Engineer: The target is a PIN domain protein from Blastomonas: MQYLDTFVLVALLCREPRSEDVLTWLYRPETGPVAISKWTLVEFASALSLKLRTHSIAETDADRARAMLGDMLQNMLMVLPLTDRDFHDAAEFCAFWHLNLRGPDALHLAIASRLNLSLATFDRVQFVAAQHFDIPATIP

The starting nanobody, numbered sequentially along its chain, is: EVQLVESGGGLVQPGRSLTLSCAASGFTFSSFGTGWYRQAPGKQRELVAAIWGELTVYADSVKGRFTISRDNAKNSIYLQMNSLRPEDTALYYCAAISLRLGSWYWGQGTQVTVSS

Predicted starting complex, target first:
């Protein structure tokens, strides 16, 4: 099962430079089922708001992305809960200061680690941190 | 029951055009990811084109020559294949994907043969 970083989800729902790569990766039979978490939903809403504030998308584009997400949540995505352990583990990951890992990104790593999921990400810092902690990771 | 039925394959000369059709029943395309795959003899099945909302993707080898489209009223997808080459010879499959379950639904395939 693949656990999607927020920007991979953004690429599926908005036009991004990496949208074609993500879509191609998603349509490989070996990719398997995909999941996000409740943290991903918070970050997605924040990412859309930033895109609107910077005029990177129009309001109609944001409405379309929200509608597509709603359809995916009903039929295509699993939404995983967070636990107190996830916050504890994320703090421990962040203690490895050489990795330059930020709290929001460490939380995704903690969820993926707890559930033995493969993290799908474009973020090099997060990918390197995943390797350091023996968490499976894929670049779509 | 999900069923996918491809049609439109055949024997054509290089440089000619062909349109593949896939009619779906037992599901609505808006609820699934859909696309076209092909398998040449002795090779692995590969993605040719996919459609997801308003996004489309194409294999590099067909980009600019093939066009995927969707008709929601007919619950069908199409593949317009222009400037066909012998390398496009393959069994072409329509597919639908449930990402939540990791389930794949395949048609039986339609043969496309491009030769002189």
């Amino acid at each position: 099962m693949q656990y999607l970083d927020t920007f991979v989800l953004v690429a599926l729902l908005c036009r991004e430079p990496r949208s074609e790569d993500v879509l191609t990766w998603l349509y490989r039979p070996e990719t398997g089922p995909v999941a996000i978490s409740k943290w991903t939903l918070v970050e997605f809403a924040s990412a859309l708001s930033l895109k609107l504030r910077t005029h990177s998308i129009a309001e109609t584009d944001a409405d379309r992305a929200r509608a597509m997400l709603g359809d995916m949540l009903q039929n295509m995505l699993m939404v995983l809960p967070l636990t107190d352990r996830d916050f504890h583990d994320a703090a421990e990951f962040c203690a490895f200061w050489h990795l330059n890992l930020r709290g929001p990104d460490a939380l995704h790593l903690a969820i993926a680690s707890r559930l033995n999921l493969s993290l799908a990400t474009f973020d090099r810092v997060q990918f390197v941190a995943a390797q350091h902690f023996d968490i499976p990771a894929t670049i779509p | 029951e999900v069923q996918l039925v491809e049609s439109g394959g055949g024997l054509v000369q290089p440089g000619r055009s062909l349109t593949l059709s896939c009619a779906a029943s037992g599901f609505t395309f808006s609820s699934f990811g859909t696309g076209w795959y092909r398998q040449a003899p002795g090779k692995q099945r590969e993605l040719v084109a996919a459609i997801w909302g308003e996004l489309t993707v194409y294999a590099d080898s067909v980009k600019g020559r093939f066009t995927i489209s969707r008709d929601n009223a007919k619950n069908s997808i199409y593949l317009q294949m222009n400037s066909l080459r012998p390398e496009d010879t393959a069994l072409y499959y329509c597919a639908a994907i449930s990402l939540r379950l990791g389930s794949w639904y395949w048609g039986q395939g339609t043969q496309v043969t491009v030769s002189s």

Analyst: Every structure and binding effect discussed here is a model prediction, not an experimental finding.

Engineer: What does A50D do in the binder's CDR2?

Analyst: It is predicted to weaken binding greatly. Ala50 rests against the target's Tyr27, and with aspartate there the binder cannot be placed reliably. A larger, charged group probably fits poorly beside that ring. The starting design remains the incumbent.

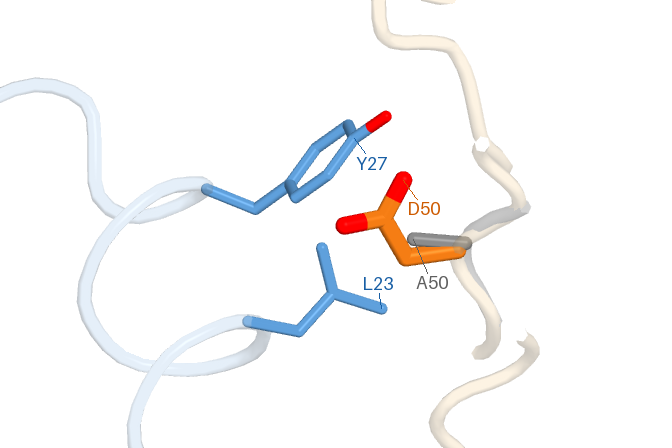
A50D is overlaid on the incumbent's pose near target Leu23 and Tyr27, with the old side chain gray, the new one orange and target residues blue. Each close-up shows one of several predicted models, with close polar atoms joined by dashes; the discussion ignores those that don't recur across predictions.

Engineer: What about S103V in CDR3?

Analyst: Predicted affinity is essentially unchanged. Neither serine nor valine keeps a steady contact with the target, which may explain the indifference despite small packing shifts elsewhere. The edit is not kept.

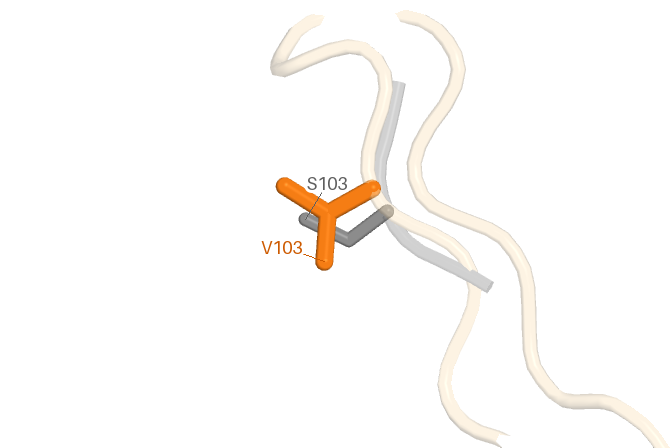
S103V is shown with no target residue close enough to draw.

Engineer: And E54D in CDR2?

Analyst: The predicted effect is neutral, so Glu54 stays. Glutamate lies against the target's Arg64 and forms a salt bridge with it. The shorter aspartate gives up that packing but pairs with both Arg15 and Arg64 of the target, apparently an even trade.

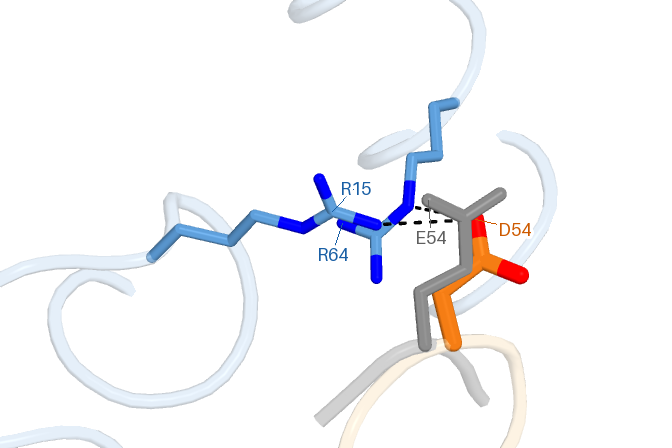
E54D is shown with target Arg15 and Arg64.

Engineer: How does S31L+A50W+E54Q fare?

Analyst: Predicted affinity falls sharply, and no dependable pose emerges. In the incumbent, CDR1's Ser31 only grazes target Asn75 and Met76. The other edits put bulk against target Tyr27 and remove the charge that pairs with target Arg64. Either could hurt, but this variant cannot separate them.

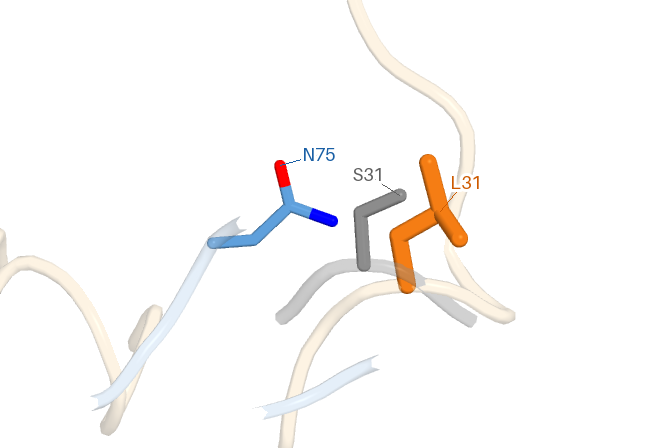
S31L is overlaid on the incumbent's pose beside target Asn75.

Engineer: What happens with F32D+R100S+L101M, across CDR1 and CDR3?

Analyst: The predicted effect is negative. The binder's Arg100 packs against target Met76 and shares a backbone hydrogen bond with it, while Phe32 and Leu101 just brush target Met76 and Pro33, respectively. The variant's placement is too uncertain to say which contacts survive.

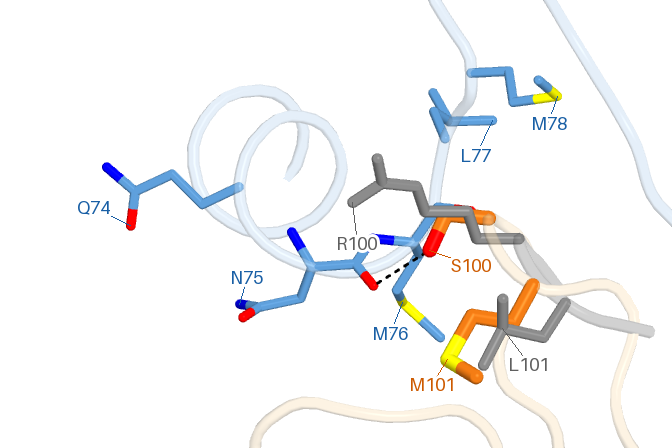
R100S+L101M is shown with the target stretch from Gln74 to Met78.

Engineer: What about S31N+G33L+G53D, across CDR1 and CDR2?

Analyst: It is predicted to strengthen binding and becomes the incumbent. All three original residues hardly reach the target. Now Asn31 meets target Asn75, Leu33 lies against target Leu26, Tyr27 and Met76, and Asp53 forms a salt bridge with target Arg64 while touching Met68. The binder's Leu55 also gains target Leu23. Filling unused space with matching chemistry plausibly helps, though no single edit can take the credit.

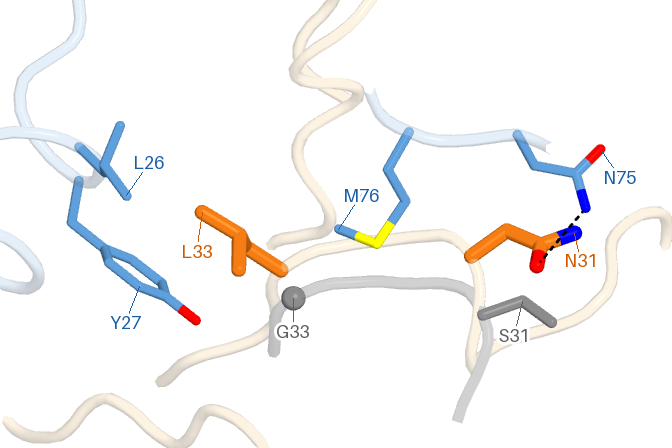
S31N+G33L is shown with target Leu26, Tyr27, Asn75 and Met76.

Engineer: What does W52L do in CDR2?

Analyst: Predicted affinity rises, and the edit is carried forward. Trp52 contacts the target's Leu12, Leu23, Met68, Met72 and Met76, whereas leucine keeps only the first three. The contacts alone do not explain the gain; perhaps the smaller side chain settles more easily into this hydrophobic patch.

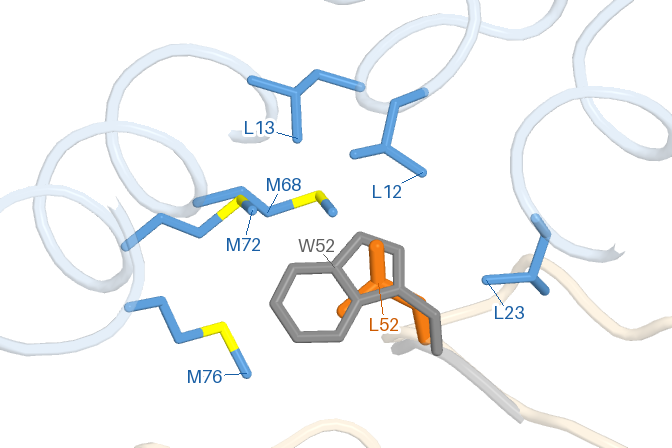
W52L is shown with target Leu12, Leu13, Leu23, Met68, Met72 and Met76.

Engineer: And T34W+G102R+W104R, in CDR1 and CDR3?

Analyst: This variant is predicted to weaken binding. Position 34 keeps its backbone hydrogen bond to target Tyr27, and Arg102 makes new ones to the target backbone at Leu26, Arg28, Thr31 and Gly32. However, Arg104 replaces tryptophan's packing against target Tyr27, Arg28 and Pro29 with hydrogen bonds, and the binder's Ile51 loses its bond to Tyr27. The new polar contacts may not repay those losses.

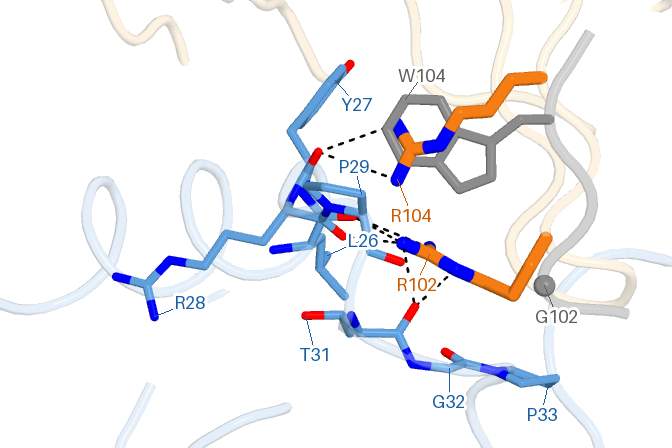
G102R+W104R is shown with target Leu26 to Pro29 and Thr31 to Pro33.

Engineer: What about W104F alone?

Analyst: The predicted effect is positive, making this the incumbent. Phenylalanine keeps the contacts with target Arg28 and Pro29 but lets go of Tyr27. A smaller ring may suit this loop better, although no new contact accounts for the improvement.

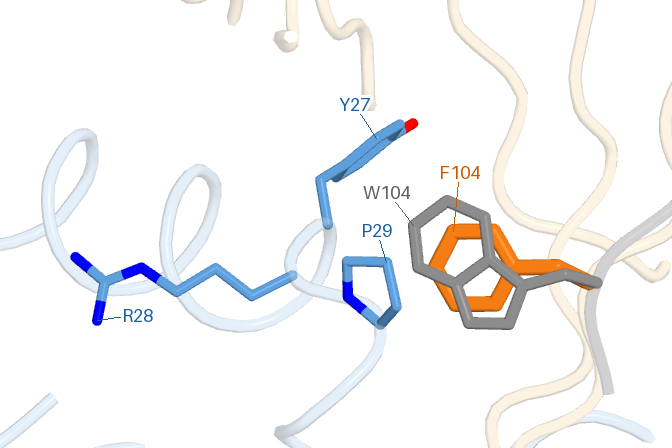
W104F is shown with target Tyr27, Arg28 and Pro29.

Engineer: How does R100L+G102Y+F104R fare in CDR3?

Analyst: Predicted affinity falls steeply. Leu100 packs against target Asn75, Met76 and Met78, and Tyr102 against target Gly32 and Pro33. But position 100 loses its backbone bond to Met76, Arg104 again trades ring packing for hydrogen bonds, and the binder's Ala50, Ile51 and Glu54 each lose a contact. Arg104 is a suspect in both variants that carry it, but neither isolates it.

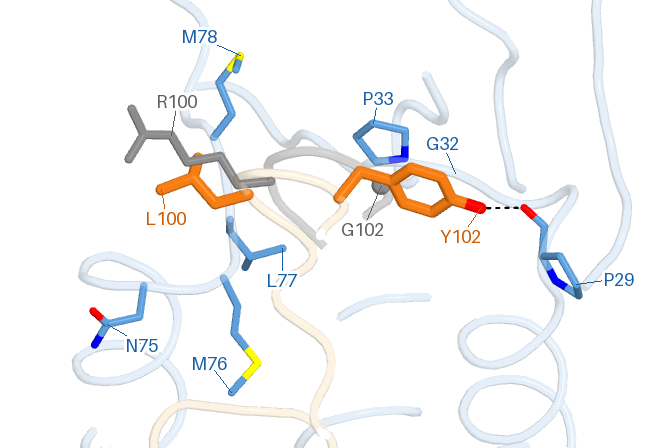
R100L+G102Y is shown with target Pro29, Gly32, Pro33 and Asn75 to Met78.

Engineer: What does A50W do by itself?

Analyst: It is predicted to weaken binding severely. Alanine touches the target's Leu23 and Tyr27, and tryptophan keeps both and adds Thr24, so lost contacts are not the cause. Together with A50D, this suggests a tight spot against the target helix that suits a small, nonpolar residue.

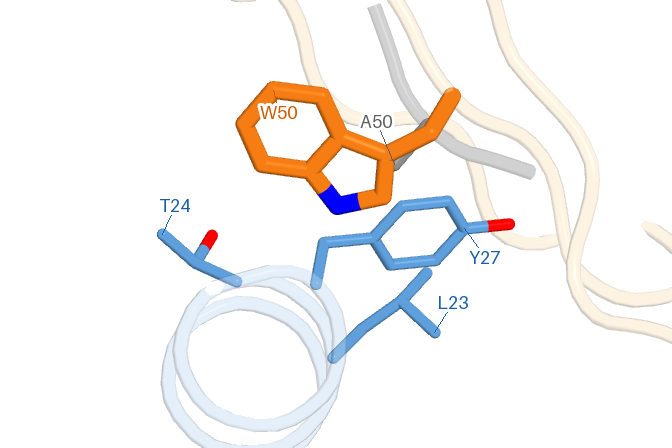
A50W is shown with target Leu23, Thr24 and Tyr27.

Engineer: And D53T?

Analyst: Predicted affinity holds about level, and Asp53 stays. Threonine still touches target Met68 but loses the salt bridge to Arg64. The binder's Leu52 shifts from target Met68 to Met76, and its Arg100 loses the backbone bond to Met76. The bridge seems dispensable, perhaps because the binder's Glu54 also pairs with Arg64.

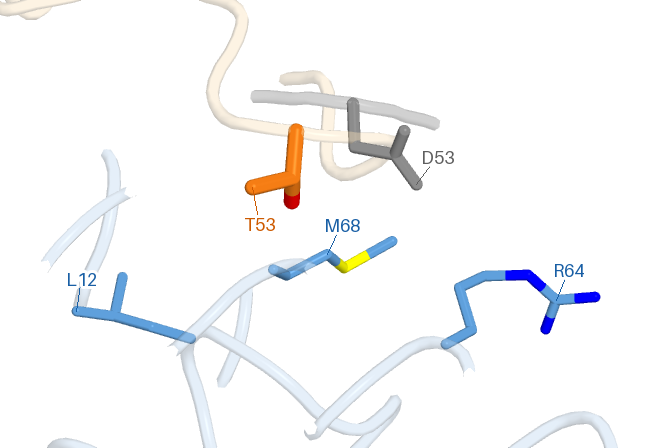
D53T is shown with target Leu12, Arg64 and Met68.

Engineer: What about T34I in CDR1?

Analyst: The predicted effect is negligible, so the incumbent stands. Both residues bond to target Tyr27 through their backbone, which probably makes the side chain less important. The binder's framework residue Leu47 gains a contact with target Thr24, without evident benefit.

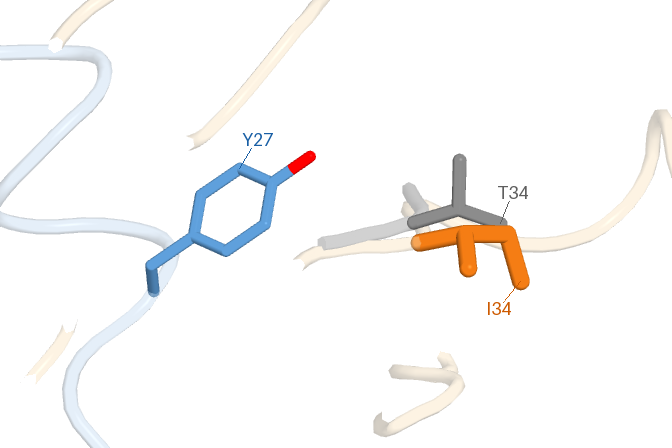
T34I is shown with target Tyr27.

Engineer: What happens with L33W+G35I+T56Y?

Analyst: The predicted effect is strongly negative, and the variant has no trustworthy pose. In the incumbent, Leu33 sits against target Leu26 and Tyr27, while Gly35 and Thr56 skim target Tyr27 and Glu20, respectively. All three edits add bulk, so crowding around Tyr27 is a plausible but unproven cause.

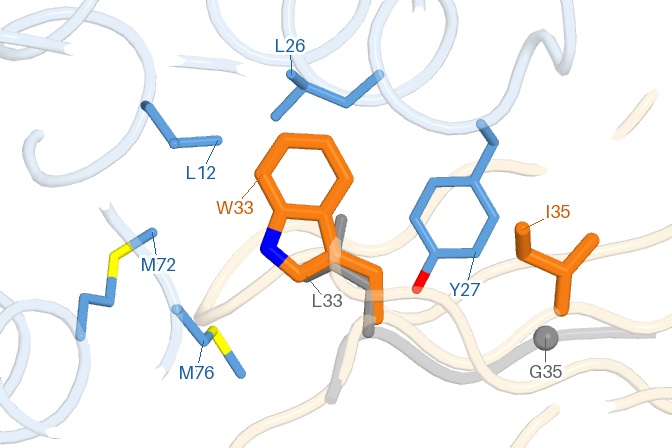
L33W+G35I is overlaid on the incumbent's pose near target Leu12, Leu26, Tyr27, Met72 and Met76.

Engineer: How about I51Y in CDR2?

Analyst: It is predicted to leave binding much as it is, and is not adopted. As at position 34, the hydrogen bond to target Tyr27 comes from the backbone and survives the swap. The binder's Leu47 again picks up target Thr24.

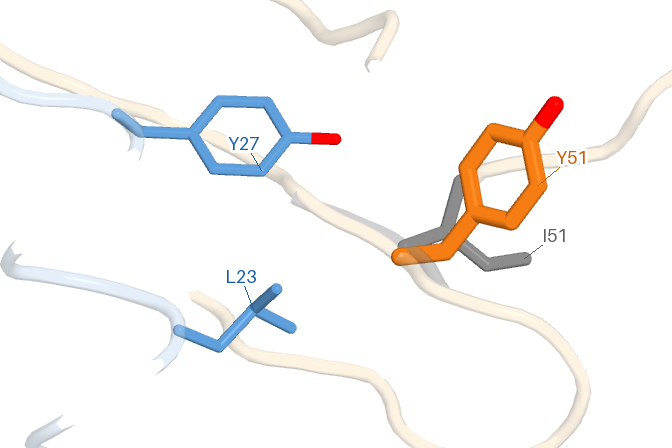
I51Y is shown with target Leu23 and Tyr27.

Engineer: What does L33M+L52W+L55F do?

Analyst: Predicted affinity falls. Met33 keeps leucine's contacts, and Trp52 regains target Met72 and Met76 and bonds to the backbone of target Leu12. Phe55 leaves target Ser19 for Leu13, Cys14 and Arg15, while the binder's Ala50 loses target Leu23. Undoing W52L probably contributes, though the other edits may share the blame.

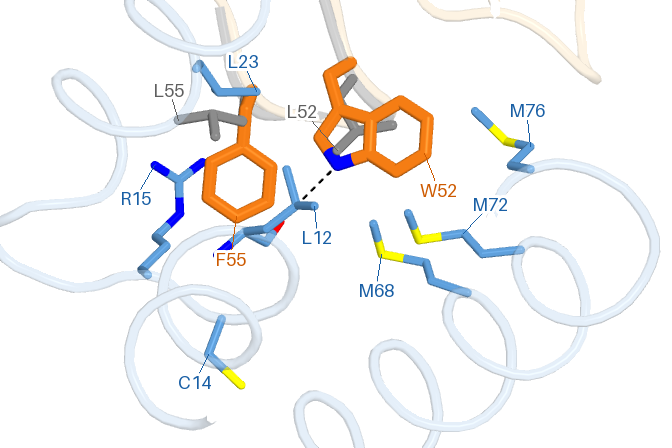
L52W+L55F is shown with target Leu12, Cys14, Arg15, Leu23, Met68, Met72 and Met76.

Engineer: And V57W+L99F+R100N, across CDR2 and CDR3?

Analyst: It is predicted to weaken binding greatly, with no reliable placement on the target. The incumbent's Val57 rests on target Glu20 and Leu23. Its Leu99 nestles among target Leu26, Val34 and Met76, and the backbones of Leu99 and Arg100 bond to Val34 and Met76, respectively. Large rings might disrupt that fit, but the individual effects are unresolved.

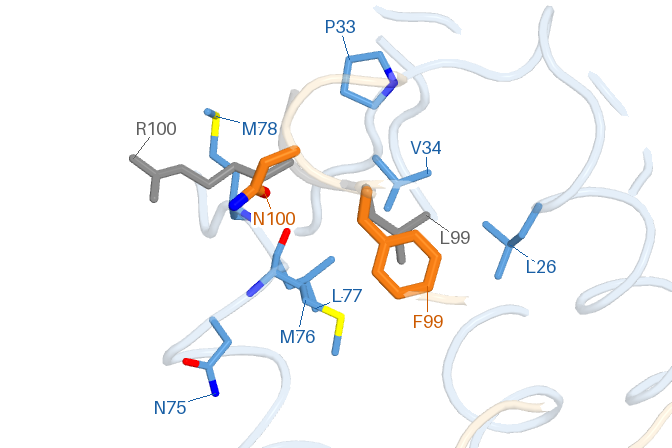
L99F+R100N is shown with target Leu26, Pro33, Val34 and Asn75 to Met78.

Engineer: What does E54D do now that the binder has Asp53 beside it?

Analyst: Predicted affinity again barely moves, and Glu54 stays. Aspartate keeps the salt bridge to target Arg64 and exchanges packing there for a bridge to target Arg15. Either acid appears to serve.

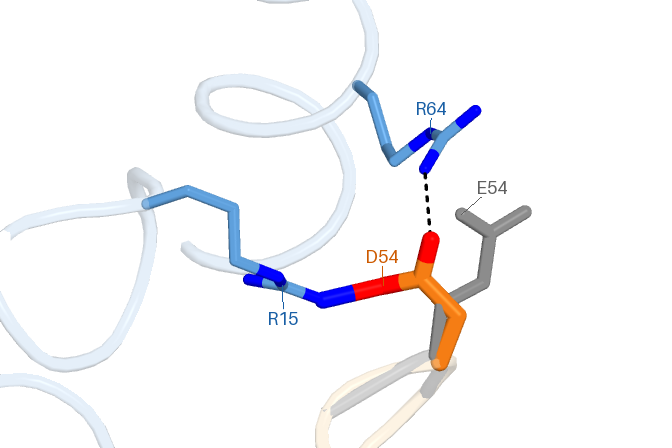
E54D is shown beside target Arg15 and Arg64.

Engineer: Which design is best overall?

Analyst: The incumbent, carrying S31N+G33L+W52L+G53D+W104F, has a confidently modelled interface and is predicted to bind far more strongly than the start: EVQLVESGGGLVQPGRSLTLSCAASGFTFSNFLTGWYRQAPGKQRELVAAILDELTVYADSVKGRFTISRDNAKNSIYLQMNSLRPEDTALYYCAAISLRLGSFYWGQGTQVTVSS

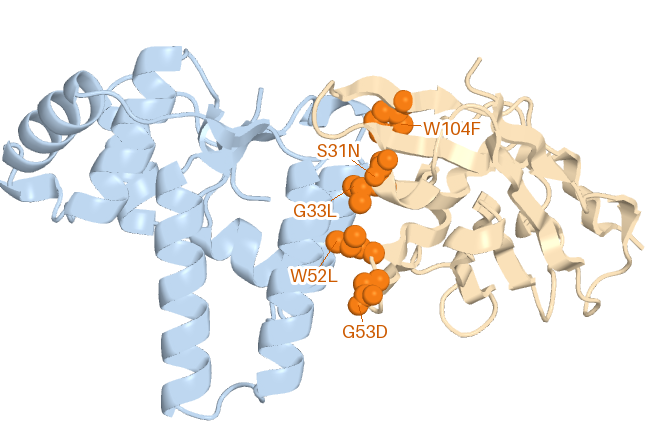
The whole complex is shown with the target pale blue, the binder pale orange and side chains that differ from the start as orange spheres.

Engineer: What does this target want from a binder?

Analyst: The predictions favor a close, mostly nonpolar fit around the target's Tyr27. The binder surrounds it with Leu33, Tyr37, Leu47, Ile97 and a small Ala50. Positions 34 and 51 add backbone hydrogen bonds and tolerate some side-chain change.

Nearby, the predictions prefer leucine to tryptophan at binder position 52, against target Leu12, Leu23 and Met68, and phenylalanine to tryptophan at 104, against target Arg28 and Pro29. The binder's aliphatic Leu55 and Val57 cover target Leu23, while its Leu99 and Arg100 pair with the target backbone. Either acid at 54 suits target Arg64. The binder's Asn31, Leu33 and Asp53 are favored as a group, though threonine also serves at 53.

The predictions argue against aspartate or tryptophan at binder position 50. Less certainly, since those edits come only in combinations, they also argue against arginine at 104 and extra bulk at 33, 35, 57 or 99. They favor side chains that fit the available space over ones that merely add contacts.